# Side-chain chemistry of a minibinder against maleylpyruvate isomerase

This site on maleylpyruvate isomerase mixes hydrophobic side chains with charges of both signs and the polar backbone of several loops. A binder must cover the nonpolar surface while replacing the hydrogen bonds that nearby polar groups would otherwise make with water.

Target sequence: MSNAVRLYDFPKSGHAHRVTVFAKLAGIAHETVFVDLAAGEHKTPTFLEMNPNGQVPVLEDGDVFVSDSNAILVYLTRKYAPDWMPGDAVGEAEVQRWLTLAAGEIAFGTAAARLITVFGADRDAAFAAATGAKALEKLERGLEGSDWLVGTRPTIADVAAYSYTAHAPEGNISLDPYPNVRAWIARFEALDGFEPMPATKVGLSA

Starting binder, 78 residues: GFFEFKNEEEVYEAMRKLAEAFRDEPLFRELLDDEDIAMYFAESLEEKGSDEEALRRFFKRMFPRRPGLFEKFVEVLR

Predicted structure:
């Protein structure tokens, strides 16, 4: 009973979905602890001991705390789901390259474009669209002749890249030019244990 | 109820109206630039919107140094 990890989070963001969907896909026992952002729980001394940056998500596993959604994927995979990371140096480096894309061009591209259309965020729409297109072009090329981003099995690279790529049309970024990406999305969504991130009826998905 | 949202799309439409109306409000711009906080705010509007007192308390917690922001919010969405 004491072997479940805890995820301190605000569920419904793509960053939270990234971690929770992975835990379900990999069969990792977990519970989500809601952080009351309005009450400032993320800025209390207790929370700042878990993550000095005062941000969710944070994973707790015994006396270990890990912040950042991609870092959490690495921790969970290394400790509880080693099949979701290649065992060799080249494969591990390839996974890291895709995690970098997820934190870079996906976050500032397709994810940022979605923030604009869903919430009216004051971001540069032209920059987000151009950055998102570069991310999608790299994903499309990386999936040429392959079912997954790295190797022959799903890895945390696929987990990290999925949510804001699949929901790109909500940010007015079409997936029509990217047949490999669309096929990959369908394959990822067919994995046993998959749960979707809630879609919004905005942008091209309206 | 005070504000009745039939679905999530109506809540997101309200968020976009607020984004435009409060474009000169730095705290609100920062809120929208963080997906987790923006989604939490949207969920709170949906949950508390029919109860004026609950929504007013929520605004006071979110924007403690901006008395009167709730009234401006109501004017924008009315």
């Amino acid at each position: 009973m004491s072997n479940a990890v805890r995820l301190y989070d605000f569920p419904k963001s793509g960053h939270a979905h990234r971690v929770t969907v992975f835990a379900k896909l990999a069969g990792i026992a977990h519970e989500t602890v809601f952080v009351d952002l309005a009450a400032g729980e993320h800025k209390t001394p207790t929370f700042l001991e878990m993550n000095p940056n005062g941000q969710v998500p944070v994973l707790e596993d015994g006396d270990v705390f890990v912040s950042d959604s991609n870092a959490i994927l690495v921790y969970l995979t290394r400790k509880y789901a080693p099949d979701w990371m290649p065992g060799d140096a080249v494969g591990e480096a390839e996974v890291q390259r895709w995690l970098t894309l997820a934190a870079g061009e996906i976050a500032f591209g397709t994810a940022a474009a979605r923030l604009i259309t869903v919430f009216g965020a004051d971001r540069d729409a032209a920059f987000a669209a151009a950055t998102g297109a570069k991310a999608l072009e790299k994903l499309e090329r990386g999936l040429e002749g392959s079912d997954w981003l790295v190797g022959t099995r799903p890895t945390i690279a696929d987990v990290a890249a999925y949510s804001y790529t699949a929901h790109a049309p909500e940010g007015n970024i079409s997936l029509d030019p990217y047949p490999n990406v669309r096929a990959w999305i369908a394959r990822f969504e067919a994995l046993d244990g998959f749960e979707p991130m809630p879609a919004t009826k905005v942008g091209l998905s309206a | 109820g005070f504000f009745e949202f039939k679905n999530e799309e109506e809540v997101y439409e309200a968020m976009r109206k607020l984004a435009e109306a409060f474009r000169d409000e730095p705290l609100f711009r920062e809120l929208l630039d963080d997906e987790d906080i923006a989604m939490y705010f949207a969920e709170s509007l949906e949950e508390k919107g029919s109860d004026e007192e609950a929504l007013r308390r929520f605004f006071k917690r979110m924007f403690p140094r901006r008395p009167g922001l709730f009234e401006k919010f109501v004017e924008v969405l009315r």

All structures and binding effects described here come from computation, not experiment. Each design is made from the best design so far and compared with it. Mutations always refer to the binder.

## Helix 3 and its flanking helices

The first design is Ile37→Leu + Arg61→Lys. Binder Ile37, in helix 3, only grazes target Leu37, while Arg61, in helix 4, forms a salt bridge with target Asp36 and rests against target Ala39. Predicted affinity increases greatly, and both mutations are carried forward. The new leucine packs against target Leu37, and the lysine keeps the arginine's contacts while adding target Ala38. Binder Asp36 also no longer sits close to the like charge of target Asp9. Closer packing plausibly helps, although neither mutation can be credited alone.

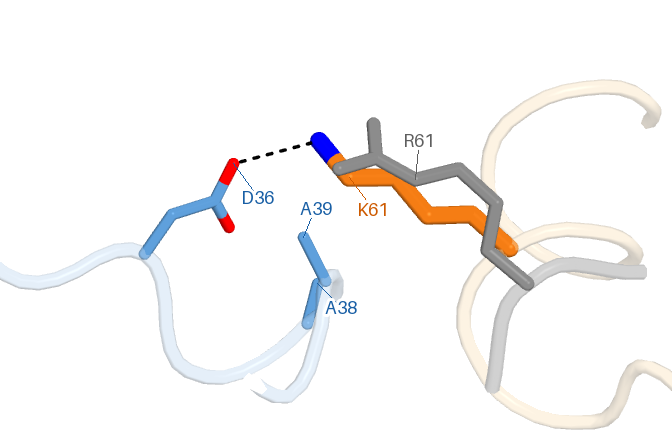
Arg61→Lys beside target Asp36, Ala38 and Ala39, with the old side chain gray, the new one orange and target residues blue. These views use one predicted model apiece and draw its polar contacts as dashes; the discussion ignores those that don't recur across predictions.

Leu27→Ile + Asp36→Gly alters a helix 2 leucine with no stable target contact and an aspartate that hydrogen-bonds to target Ser13. Predicted affinity decreases. Glycine merely brushes target Phe10 and Ser13, although binder Glu35 gains a hydrogen bond to the backbone of target Gly14. The lost aspartate bond and glycine's flexibility may both contribute.

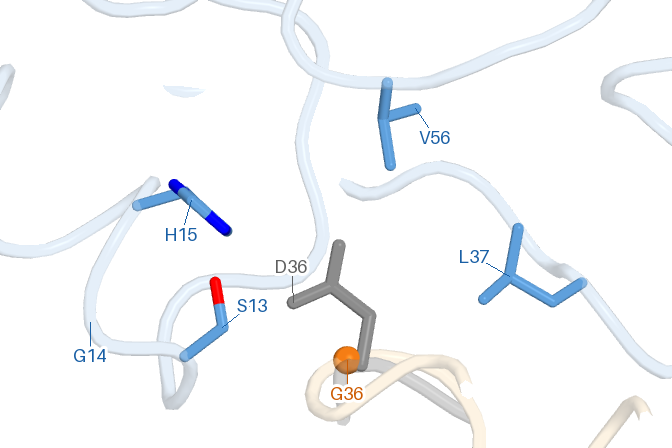
Asp36→Gly near target Ser13, Gly14 and His15.

Arg16→Ala + Asp36→Ser replaces the same aspartate along with a helix 1 arginine that hydrogen-bonds to the backbone of target Thr117 and Val118. A large decrease in predicted affinity follows, and the binder cannot be placed reliably. Alanine's side chain cannot make those bonds, a plausible cost, but the serine may share the responsibility.

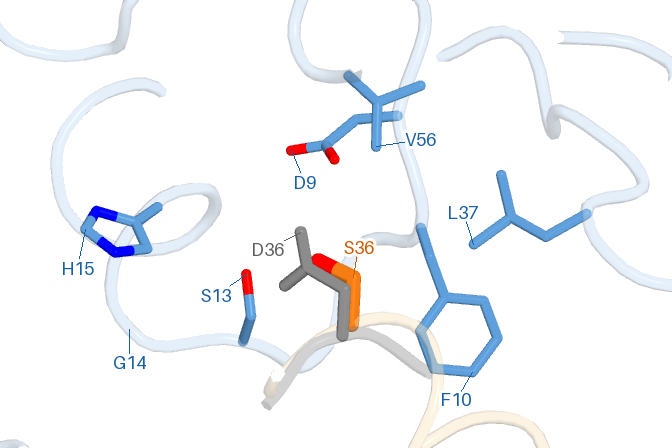
Asp36→Ser near target Asp9, Phe10 and Ser13.

Asp33→Asn neutralizes a helix 2 residue that holds target Arg123 through a salt bridge and a backbone hydrogen bond. Predicted affinity decreases. Asparagine retains the backbone bond, and its side chain packs and hydrogen-bonds with the arginine, but these interactions apparently do not make up for the lost charge pairing.

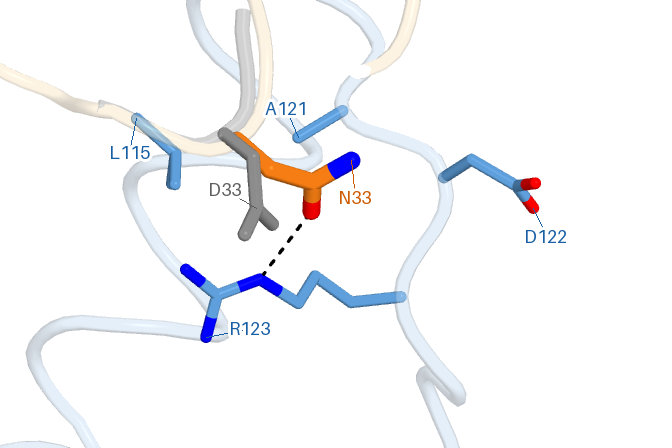
Asp33→Asn beside target Ala121, Asp122 and Arg123.

## The packing surfaces of helices 3 and 4

Ala38→Ile enlarges a helix 3 side chain that lies against target Phe119. Predicted affinity decreases sharply. Isoleucine reaches target Ala121 as well as Phe119, and new contacts appear elsewhere, but binder Glu35 loses its salt bridge to target Arg114 and its packing against target Tyr164. The extra bulk seems to shift the helix.

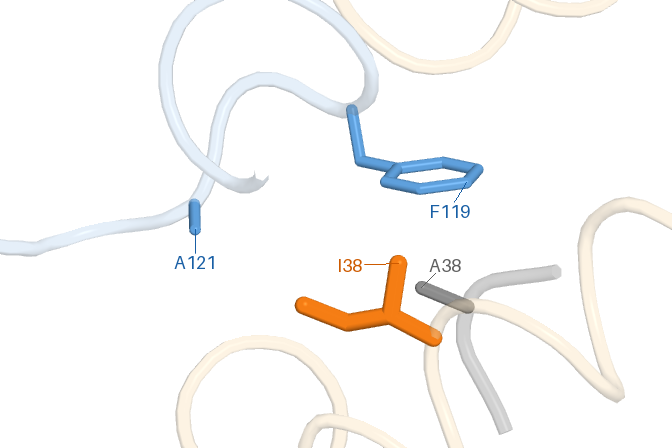
Ala38→Ile beside target Phe119 and Ala121.

Asn7→Ser + Lys61→Arg changes a loop residue with no lasting target contact and the lysine that meets target Asp36, Ala38 and Ala39. The decrease in predicted affinity is large, and no dependable model of the complex emerges. Since the starting binder accommodates Arg61, the contacts offer no clear explanation.

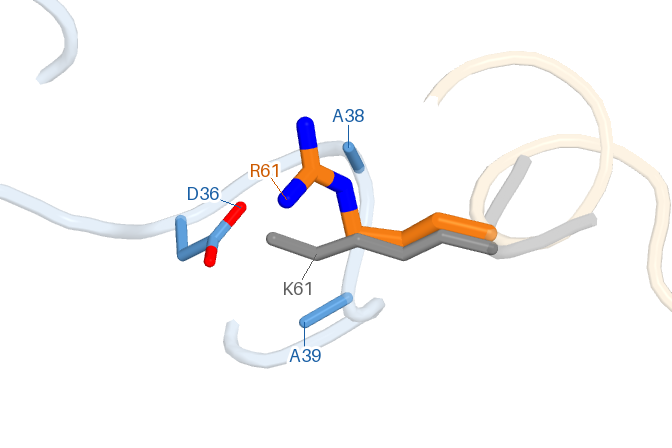
Lys61→Arg, overlaid on the earlier design's pose, near target Asp36, Ala38 and Ala39.

Ala38→Leu returns to the binder alanine facing target Phe119. Predicted affinity decreases greatly, leaving the binding geometry uncertain. Leucine generally suits helices better than isoleucine does, so the poor showing of both suggests that size is the problem.

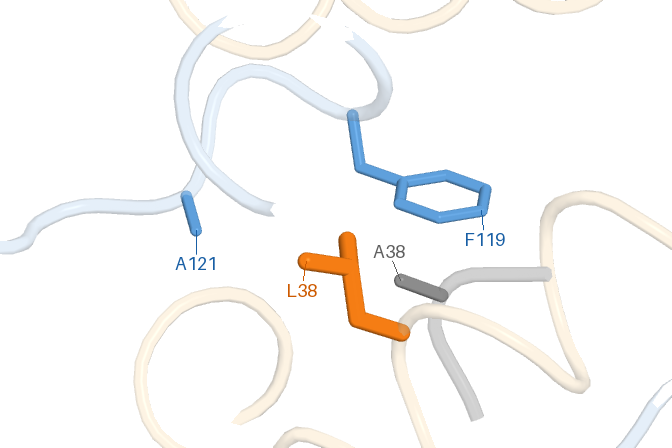
Ala38→Leu with target Phe119 and Ala121.

Phe58→Trp enlarges a helix 4 ring that has no persistent target contact in the best design so far. Here predicted affinity decreases. Tryptophan only skims target Ala38, while binder Lys61 loses its salt bridge and binder Asp36 approaches target Asp9. The larger ring may disturb its neighbours while adding little contact itself.

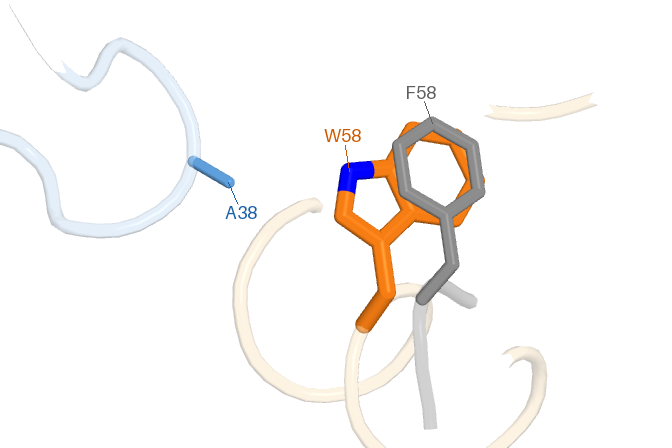
Phe58→Trp near target Ala38.

## Helix 2 and the far end of helix 3

Asp33→Asn + Gly49→Ala again replaces the salt-bridge partner of target Arg123, now together with a helix 3 glycine that makes no stable target contact. Predicted affinity increases, and this becomes the best design so far. Asn33 hydrogen-bonds and packs with the arginine, while Ala49 stays off the interface. Because Asp33→Asn alone is unfavorable in the same background, the gain points to Ala49, probably because alanine stabilizes a helix better than glycine.

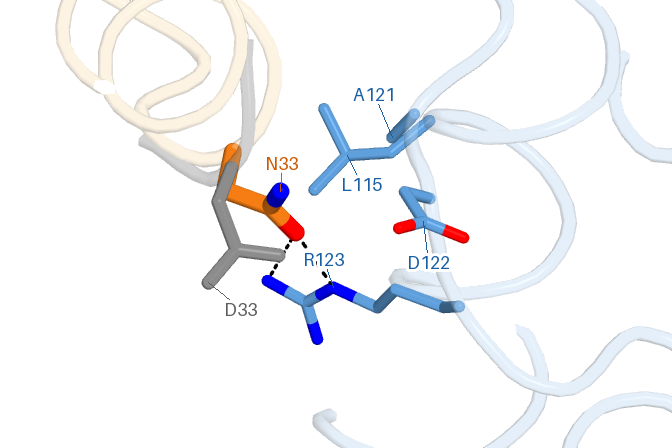
Asp33→Asn with target Leu115, Ala121, Asp122 and Arg123.

Glu46→Leu removes a charge from another helix 3 position without a regular target partner. The result is an increase in predicted affinity, and the mutation is kept. Leucine likewise makes no stable target contact, but binder Glu9 gains a hydrogen bond to the backbone of target Lys201. The effect appears indirect, perhaps through the binder's own packing.

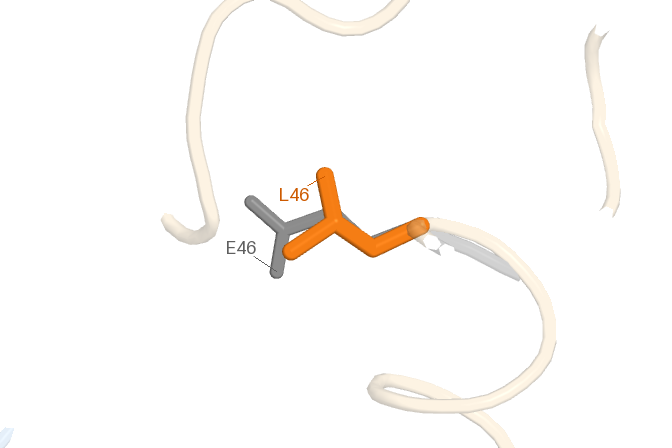
Glu46→Leu, with no target residue near enough to be drawn.

## Helix 1 and the target-facing side of helix 3

Glu9→His + Arg16→Lys replaces helix 1 residues that hydrogen-bond to the target backbone, the glutamate at Lys201 and the arginine at Thr117 and Val118. Predicted affinity decreases markedly. Histidine finds no lasting partner, and lysine only lightly touches target Thr117, Phe119 and Gly120. Its amine probably cannot bridge backbone carbonyls as arginine's broad guanidinium group does, though the effects of the two mutations cannot be separated.

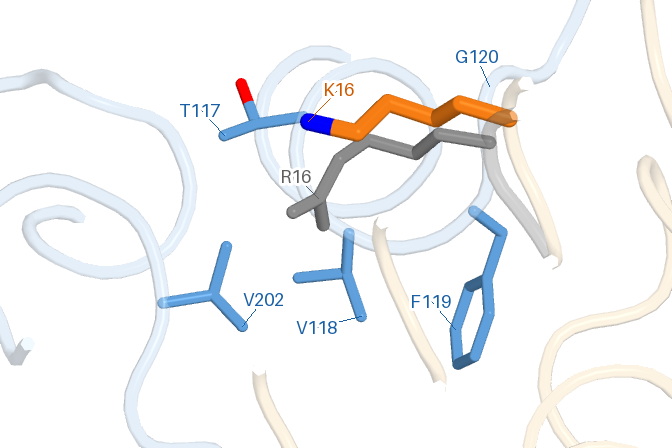
Arg16→Lys beside target Thr117, Val118, Phe119 and Gly120.

Tyr40→Lys exchanges a helix 3 ring resting on target Phe10 and Ala38 for a flexible, charged chain. Predicted affinity decreases. Lysine still touches both and adds target Leu37, but binder Asp36 and Glu43 lose packing against target Ser13 and Lys12, respectively. An aromatic ring likely covers this nonpolar patch better.

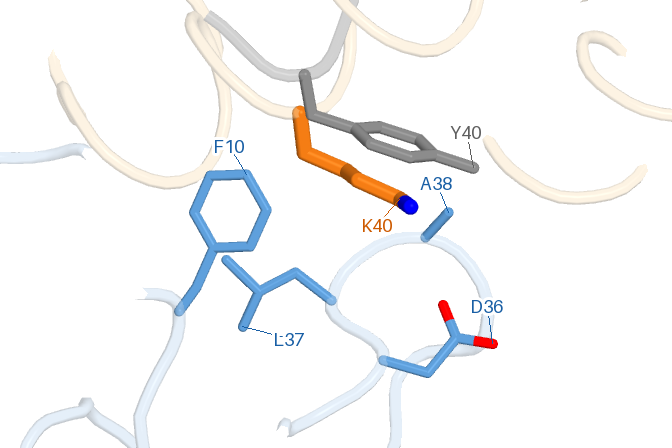
Tyr40→Lys near target Phe10, Leu37 and Ala38.

In Asp36→Gly + Lys60→Arg, the original lysine has no consistent target contact. The aspartate, although again near target Asp9, now packs against target Phe10 and Ser13 and hydrogen-bonds to Ser13 and the Lys12–Ser13 backbone. The pair decreases predicted affinity. Arg60 gains no partner and Gly36 makes only glancing contact, so the missing hydrogen bonds are a likely cause.

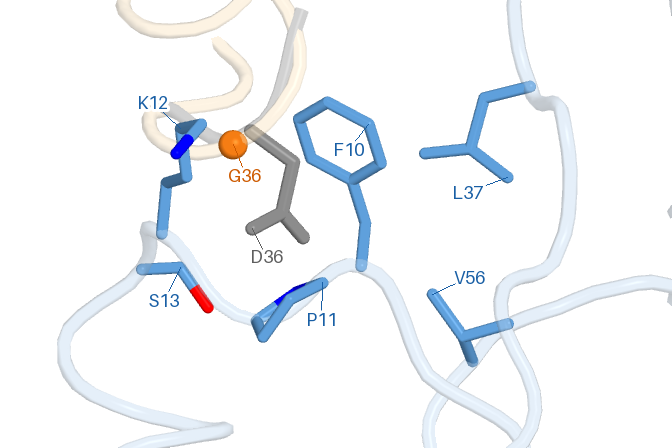
Asp36→Gly beside target Phe10, Lys12 and Ser13.

Tyr12→Trp + Ala38→Ser changes a tyrosine lying across target Val118, Phe119, Thr200 and Val202, and the alanine that also meets Phe119. Predicted affinity decreases steeply. Both replacements keep those partners, but binder Met15 leaves target Phe119, and binder Glu9 and Arg16 lose their hydrogen bonds to target Lys201 and Thr117, respectively. Tryptophan may displace helix 1, and serine's hydroxyl may be poorly suited to the nonpolar surface.

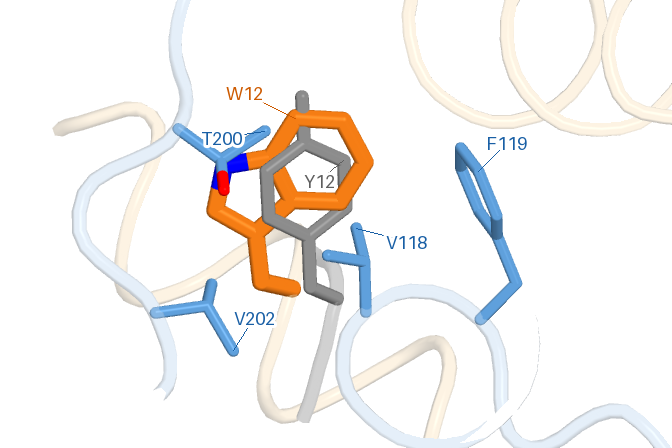
Tyr12→Trp with target Val118, Phe119, Thr200 and Val202.

Tyr12→Val + Glu35→Thr shortens that tyrosine and a glutamate that forms a salt bridge with target Arg114, hydrogen-bonds to target Tyr164 and the Gly14 backbone, and lies against target Leu115. There is a large decrease in predicted affinity, with no trustworthy bound arrangement. Both short, β-branched replacements probably lack the necessary reach and may also weaken their helices.

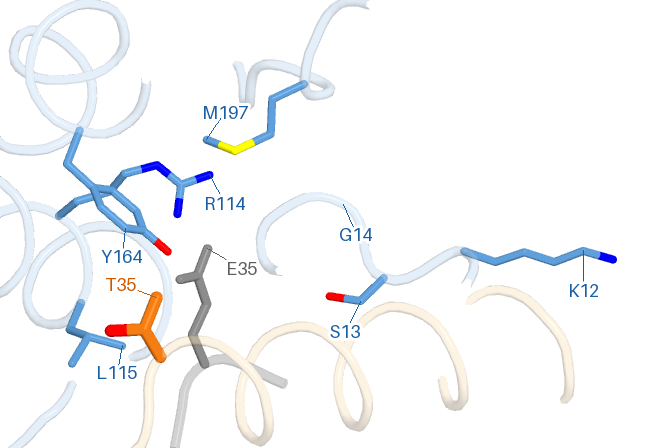
Glu35→Thr near target Gly14, Arg114, Leu115 and Tyr164.

Asp36→Glu + Lys61→Arg lengthens the aspartate bonded to the target's Lys12–Ser13 loop and the lysine paired with target Asp36. Predicted affinity decreases. Arginine preserves the lysine's contacts. Glutamate keeps a hydrogen bond to target Ser13 and reaches target Val56 but loses the backbone bonds, suggesting that the shorter acid fits this loop better.

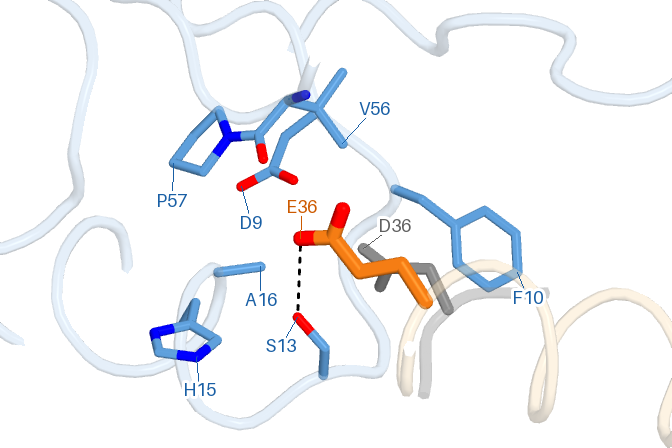
Asp36→Glu near target Asp9, Phe10, Ser13 and Val56.

## The interface as a whole

The best design overall carries Asp33→Asn + Ile37→Leu + Glu46→Leu + Gly49→Ala + Arg61→Lys, and its predicted affinity is far higher than that of the starting binder.

Final sequence: GFFEFKNEEEVYEAMRKLAEAFRDEPLFRELLNDEDLAMYFAESLLEKASDEEALRRFFKKMFPRRPGLFEKFVEVLR

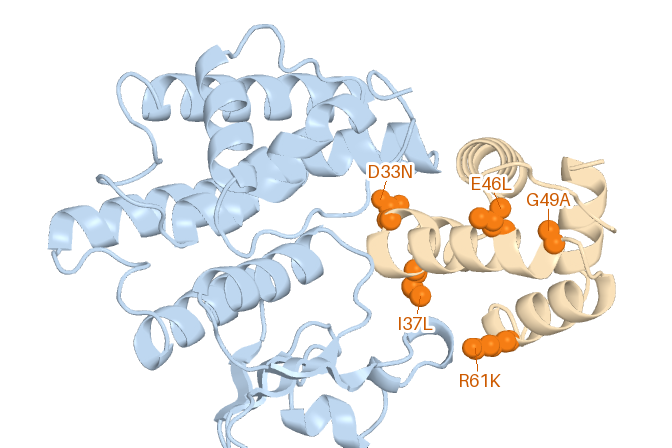
The final complex, with the target pale blue, the binder pale orange and side chains that differ from the start as orange spheres.

The predictions favor a binder that surrounds target Phe119 with Tyr12, Met15, Met39 and a small alanine at position 38. Binder Leu37 and an aromatic Tyr40 cover the patch formed by target Phe10, Leu37 and Ala38, with binder Lys61 pairing with target Asp36 alongside.

The favored polar contacts appear to depend on side-chain length and shape: Arg16 for the target backbone at Thr117 and Val118, Glu35 for target Arg114 and Tyr164, the shorter Asp36 for the target's Lys12–Ser13 loop, and Glu9 for the backbone of target Lys201. Position 33 supplies a polar partner for target Arg123, although asparagine is no improvement over aspartate by itself. Outside the contact surface, the predictions favor binder Leu46 and Ala49, possibly because they support the fold.

They disfavor bulk at binder position 38, lysine at 40 and tryptophan at 58. Replacing Tyr12, Arg16, Glu35 or Asp36 also looks unfavorable, though that evidence comes only from paired mutations.